# Side-chain swaps in a minibinder against a DUF3301 domain-containing protein

The target was a DUF3301 domain-containing protein from a Gammaproteobacteria bacterium.

Target sequence: MKILFAIVSLFAVVWYWQDSLRSRELALKKCRRLCEDHNVQFLDQSVHVARVRLGKTTRHNIFIRRFYAFEFSIGGVDRHHGVAVVSRDSMEYLSLLHPDGEIIEGSLPN

Starting binder: SLEIMALRYKINAKIRDLIYKLSDLLENMGKMSKKEVEEKEDSILSEIAELAMMIARVQELEAEEAAANN

Predicted starting complex, target first:
Amino acid sequence: MKILFAIVSLFAVVWYWQDSLRSRELALKKCRRLCEDHNVQFLDQSVHVARVRLGKTTRHNIFIRRFYAFEFSIGGVDRHHGVAVVSRDSMEYLSLLHPDGEIIEGSLPN
Amino acid sequence: SLEIMALRYKINAKIRDLIYKLSDLLENMGKMSKKEVEEKEDSILSEIAELAMMIARVQELEAEEAAANN
């Protein structure tokens, strides 16, 4: 029925969009915190989704896992890469590819 | 980046409008003619497709900005 299809499709689109907004906000917050803790400049305009995966919990709940790429600067003119992986409401992995050594929080999911 | 922020705002506004339209249709279906219901269903489905396209556009713009900064 058209009405049922409208309900399901709107719910799916809205859920995806709301999840995307919440994921981005969490990624920005955590990336900024890590950069501040290590005295590097977070380039917040560099944040973009590099990869999207679907995941399932032990209870068969479906969630979207997003791999964000971002950049930071140490001296104001250099750019270095970082990766953030967000699932549901938590940060699973966060790394700064610092020239003095990689700084990591969490574990990289498969 | 102002273009991306404006589009996100428009997406959020369209979502609120669509939720209202769908809720209104569900509440009033029994009082409407069969033709009126079908016309509203088709309109809502078209707007949902437009919403999905707007979301895809935001993602495209984000990728374009990342490339331009290299």

All structures and binding outcomes here were computed predictions, not measurements.

## Mutant 1: I11T and E62Q

Together, I11T and E62Q were predicted to help binding relative to the starting design. In binder helix 1, T11 lay against target W17 as the isoleucine had. In helix 2, Q62 gave up the glutamate's salt bridge to target R24 but still packed against it. Binder V58 reached W17, and binder R8 no longer held its positive charge near R24, which may have eased repulsion. Neither swap could be credited alone, and both were carried forward in the new incumbent, the best design so far.

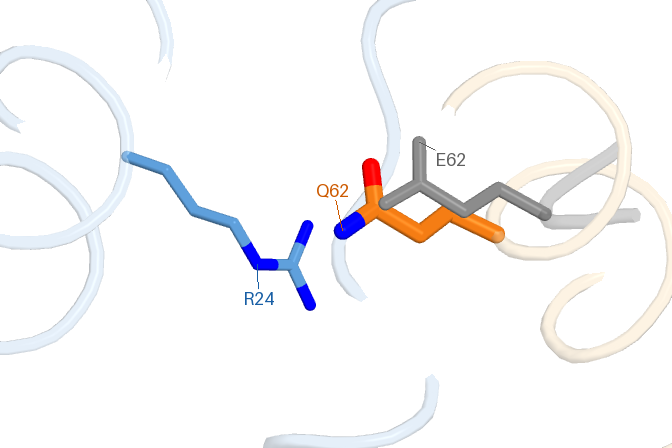
E62Q beside target R24, with the old side chain in gray, the new one in orange and the target in blue. Each close-up shows one of several predicted models, with close polar atoms joined by dashes; the text goes by what most predictions agree on, which may be fewer bonds.

## Mutant 2: I55V

With I55V, the modelled binder held the target about as firmly as the incumbent did. Valine, a methyl group shorter than isoleucine, still met the rings of target Y16 and W17 from helix 2, so the extra carbon appeared dispensable. The swap was not adopted.

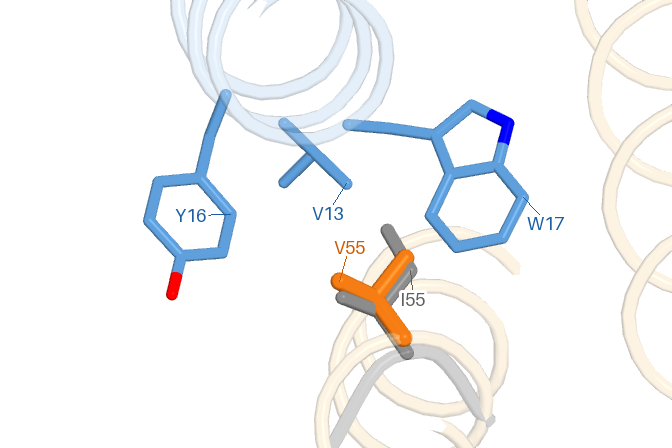
I55V with target V13, Y16 and W17.

## Mutant 3: L45I

L45I brought no appreciable change in predicted binding. Both isomers sat in helix 2 against target K2, F5 and A6, suggesting that this patch tolerated either branching pattern in an aliphatic side chain of this size. L45 stayed.

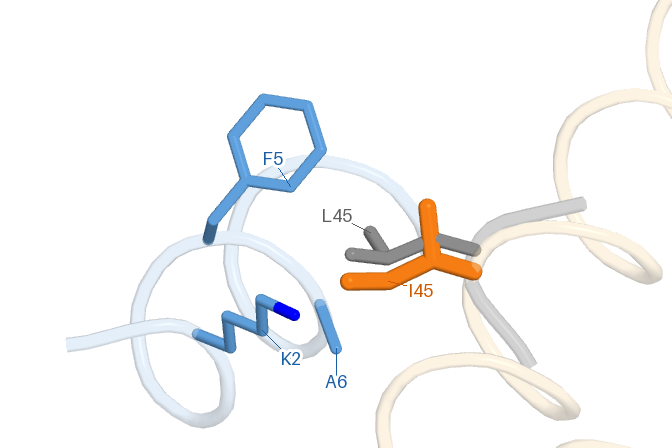
L45I with target K2, F5 and A6.

## Mutant 4: A66Q

Introducing A66Q led to a predicted loss of binding. Near the end of helix 2, glutamine touched target S46 and H48, as alanine had. However, binder Q62 came away from target R24, binder N69 lost a backbone hydrogen bond to target R79, and binder R8 again approached R24. The longer side chain may have displaced this end of the helix, and it was not retained.

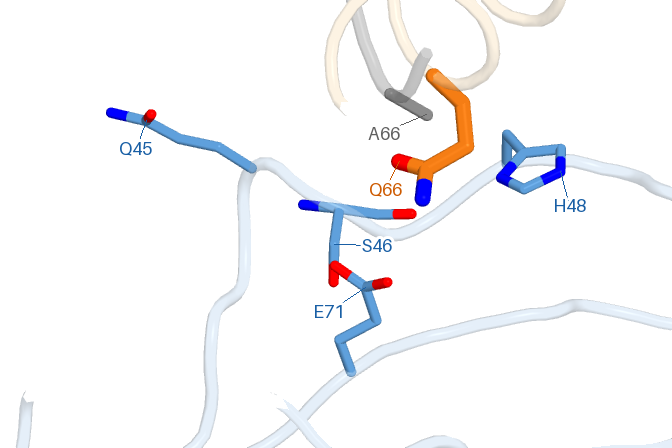
A66Q with target Q45, S46, H48 and E71.

## Mutant 5: K34A

With K34A in place, computed binding was about the same as for the incumbent. Neither lysine nor alanine at this helix 2 position made lasting contact with the target, consistent with a site outside the interface. K34 was kept.

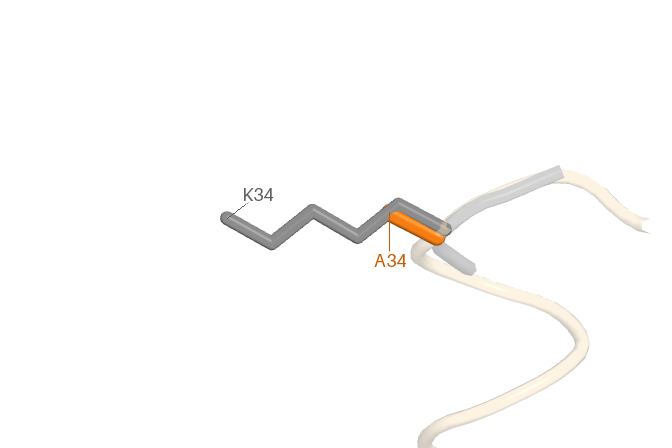
K34A, with no target residue close enough to be drawn.

## Mutant 6: L45Y and V58A

The predicted effect of L45Y with V58A was a large reduction in binding. Y45 retained target F5 and A6 but lost the leucine's contact with K2, while A58 still touched target W17. Binder R8 returned to the vicinity of target R24. The bulky ring may have fitted poorly, or alanine may have covered less of the tryptophan; the pair did not separate these possibilities. Both swaps were discarded.

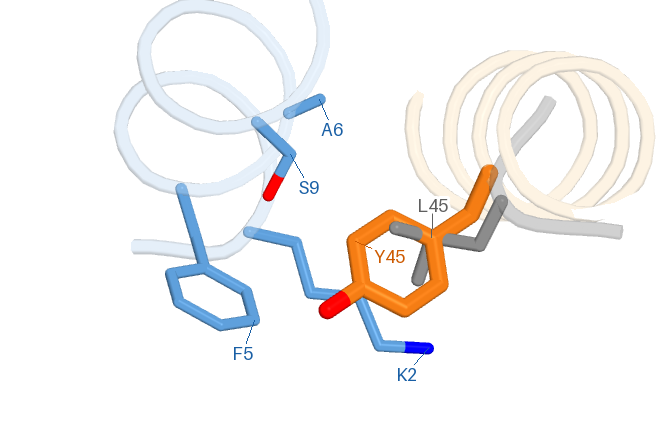
L45Y with target K2, F5, A6 and S9.

## Mutant 7: L51N and A52V

Combining L51N and A52V was predicted to hurt binding severely. L51 had packed against target V13 from helix 2, whereas N51 only grazed it, and position 52 remained marginal to V13 with either side chain. Binder I15, Q59 and Q62 lost their packing on target V14, Y16 and R24, respectively. Binder L22 picked up target L10, and binder R8 neared R24. A polar amide facing a hydrophobic surface was a plausible cause, although A52V could have contributed. Neither swap was kept.

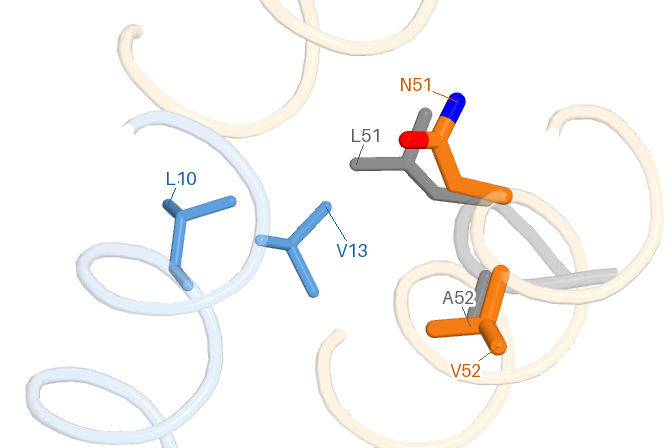
L51N and A52V with target L10 and V13.

## Mutant 8: A66N

With A66N, the binder was predicted to hold the target less firmly than the incumbent did. Asparagine hydrogen-bonded to target H48 and packed against it, but lacked the alanine's contact with S46. As with glutamine at this position, binder Q62 left target R24 and binder R8 drew close to it. The new hydrogen bond apparently did not repay the cost of a larger residue, so A66 remained.

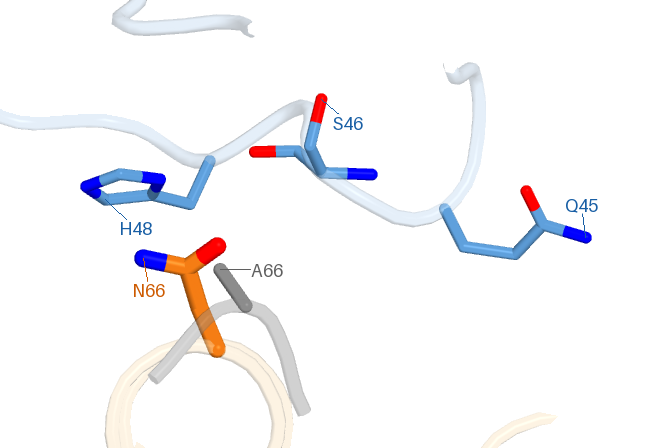
A66N with target Q45, S46 and H48.

## Mutant 9: I55T

I55T gave a predicted improvement on the incumbent. Threonine stayed against target W17 but no longer touched Y16, and binder Q59 also stopped packing on Y16. In exchange, binder A52 settled against target V13 and binder A63 against target H48. Helix 2 may have seated itself differently, but size alone was an unlikely explanation, since the similarly sized valine had been neutral. This mutant became the incumbent.

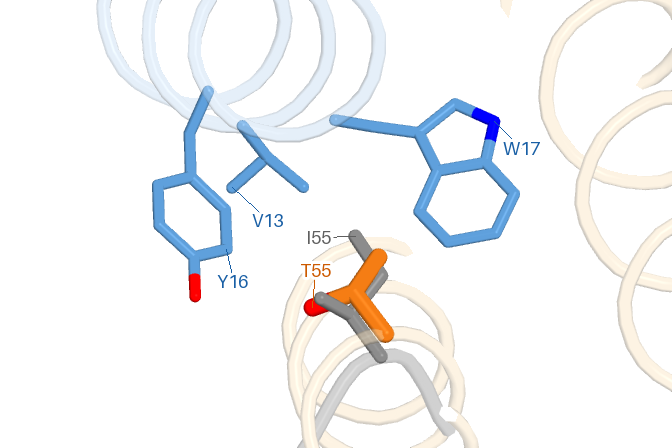
I55T with target V13, Y16 and W17.

## Mutant 10: L2P

Placing L2P in the binder left predicted binding essentially unchanged. Position 2, at the start of helix 1, had no persistent target contact before or after. Proline is often tolerated in the first turn of a helix, where its missing backbone NH costs little. The swap was not carried forward.

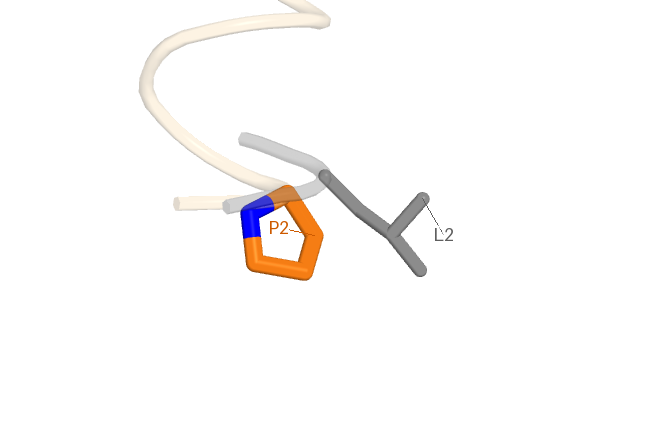
L2P, with no target residue near enough to be shown.

## Mutant 11: L2E and T55P

With L2E and T55P in place, predicted binding was far weaker than for the incumbent. The mutant could not be placed reliably on the target, so its contacts were unknown. L2 had lain away from the interface, whereas T55 had rested on target W17. Proline well inside helix 2 would interrupt backbone hydrogen bonding, making T55P the likelier cause, though it was not tested alone. Both swaps were dropped.

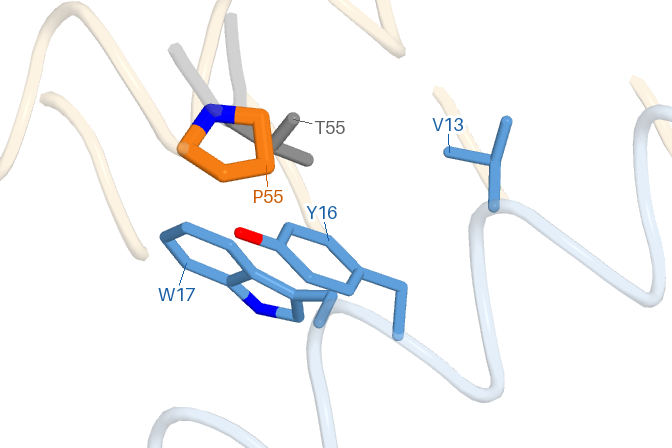
T55P with target V13, Y16 and W17.

## Mutant 12: L22Q and L26F

The computed effect of L22Q with L26F was a steep fall in binding. No dependable bound arrangement emerged. In the incumbent's helix 1, L22 had covered target I7, and L26 had covered I3 and I7. A polar glutamine, a bulkier phenylalanine or both may have spoiled this aliphatic packing. The leucines were retained.

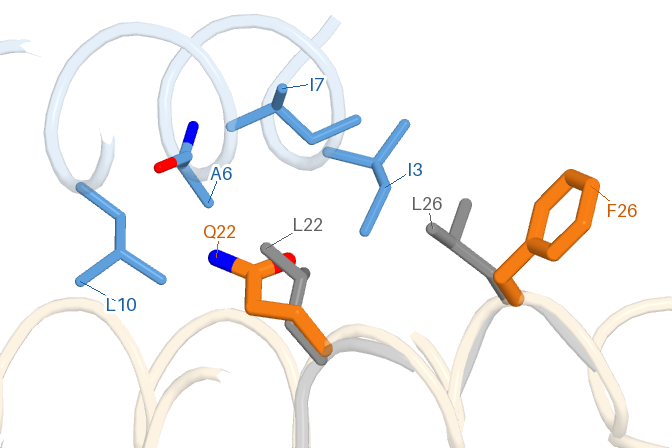
L22Q and L26F, laid onto the earlier design's pose, with target I3, A6, I7 and L10.

## Mutant 13: A66Q

A66Q, this time on the incumbent carrying T55, was predicted to hurt binding badly. Glutamine again kept the alanine's contacts with target S46 and H48, but binder Q62, A63 and E65 separated from target R24, H48 and Q45, respectively. Binder R8 once more approached R24. The recurrence supported the inference that a larger residue here disturbed the neighboring stretch of helix 2. The swap was not adopted.

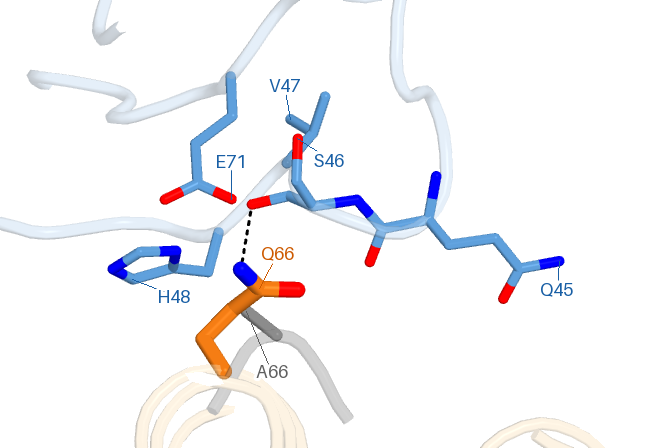
A66Q with target Q45, S46, V47, H48 and E71.

## Mutant 14: I48V

With I48V, the modelled binder gripped the target about as firmly as before. The shorter helix 2 side chain kept target S9 and L10 but no longer reached A6, a contact that seemed to matter little. I48 stayed in the incumbent.

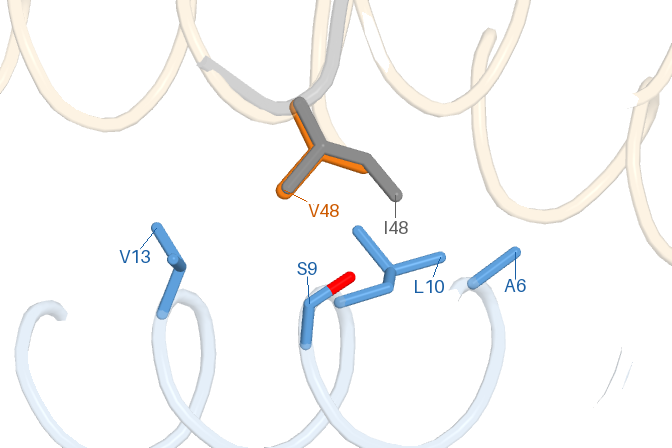
I48V with target A6, S9, L10 and V13.

## Mutant 15: N12L and L25I

N12L with L25I marked a large predicted regression from the incumbent. Leucine at position 12 packed on target W17 but could not form the asparagine's hydrogen bond to it. I25 kept the contact with target I3. Elsewhere in helix 1, R8 lost W17 and L26 lost both I3 and I7, while L22 gained I3. The missing hydrogen bond or the β-branched isoleucine may have shifted the helix, but their effects were not separable. Neither was carried forward.

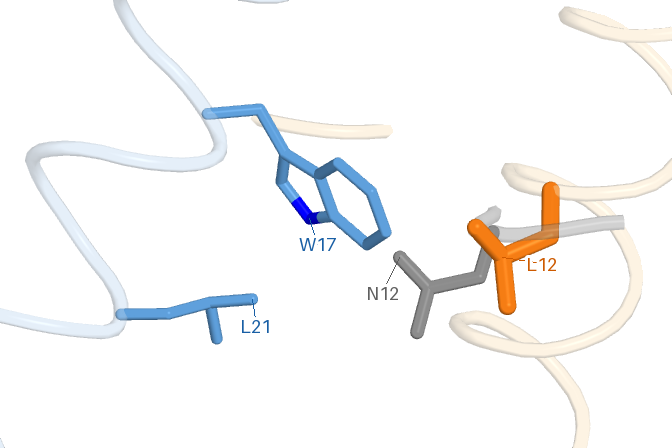
N12L with target W17 and L21.

## Mutant 16: D42E

Adding D42E produced no real change in predicted binding. Glutamate preserved the salt bridge from helix 2 to target K2 and also packed against that lysine. The flexible lysine could apparently pair with an acid of either length. D42 was kept.

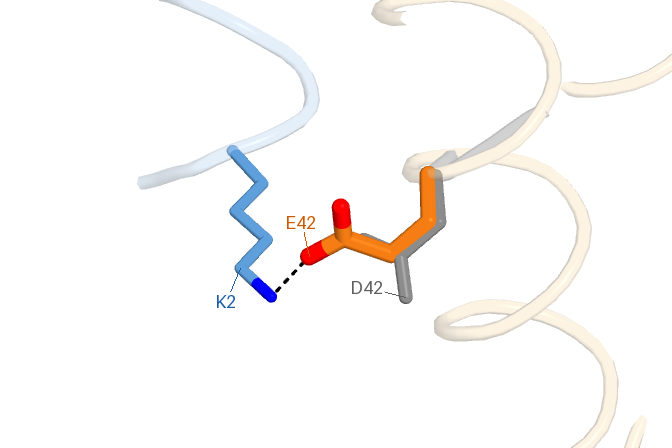
D42E with target K2.

## Mutant 17: Q62Y

With Q62Y in place, computed binding was stronger than for the incumbent. Glutamine had only packed against target R24, whereas tyrosine both packed and hydrogen-bonded there. Binder R8 gained contact with target L21, although binder Q59 lost its hydrogen bond to target Y16. Tyrosine probably suited the arginine by offering a broad ring together with a hydroxyl group. This mutant became the incumbent.

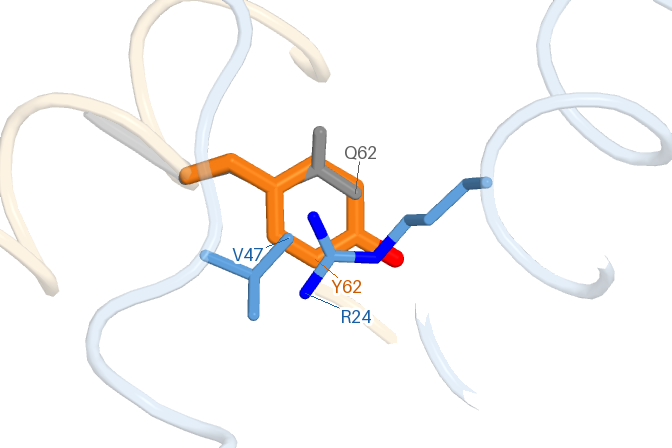
Q62Y with target R24 and V47.

## Mutant 18: T55V

The predicted effect of T55V on binding was neutral. Valine kept target W17 and restored contact with Y16, while binder A52 lost target V13, changes that may have offset each other. Valine had now matched both isoleucine and threonine in different backgrounds, so the case for a hydroxyl here was weak. T55 remained.

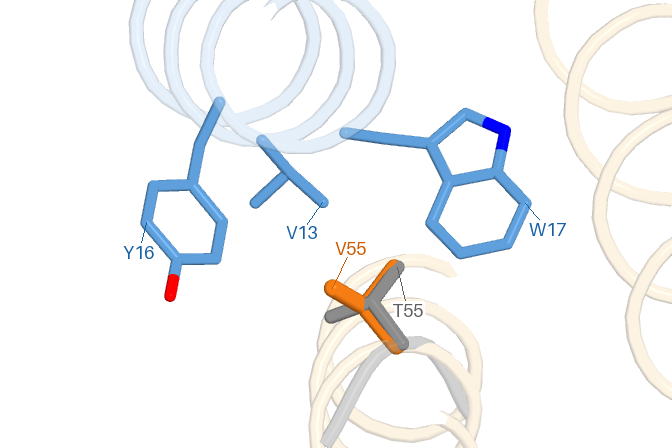
T55V with target V13, Y16 and W17.

## Final design

The best design was mutant 17, which differed from the start by I11T, I55T and E62Y. It was predicted to bind far better than the starting binder, and its interface was modelled with confidence.

Final binder: SLEIMALRYKTNAKIRDLIYKLSDLLENMGKMSKKEVEEKEDSILSEIAELAMMTARVQELYAEEAAANN

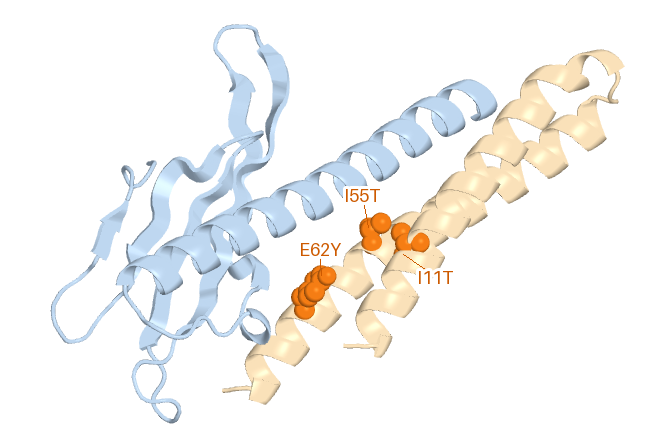
The whole final complex, with the target in pale blue, the binder in pale orange and the side chains that differ from the start as orange spheres.

## What the target wants from a binder

The predictions favored aliphatic side chains along the target's hydrophobic N-terminal helix. Binder L22, L25 and L26 covered target I3 and I7, binder L18 and I48 met target L10, and binder L51 and A52 met target V13. Isoleucine was tolerated at binder position 45 and valine at 48. Target K2 paired with either acid at binder position 42.

Target W17 was a hub, surrounded by binder R8, T11, I15, T55 and V58 and hydrogen-bonded by N12. Threonine or valine suited position 55. Beyond this, the predictions favored tyrosine at binder position 62, against target R24, and alanine at 66, against target S46 and H48.

The clearest thing to avoid was a larger amide side chain at position 66. The positive charge of binder R8 lying near target R24 also accompanied several predicted losses, without being shown to cause them. Paired swaps, which left the blame uncertain, argued against proline within helix 2, polar residues at 22 or 51, aromatic rings at 26 or 45, and removal of the N12 hydrogen bond.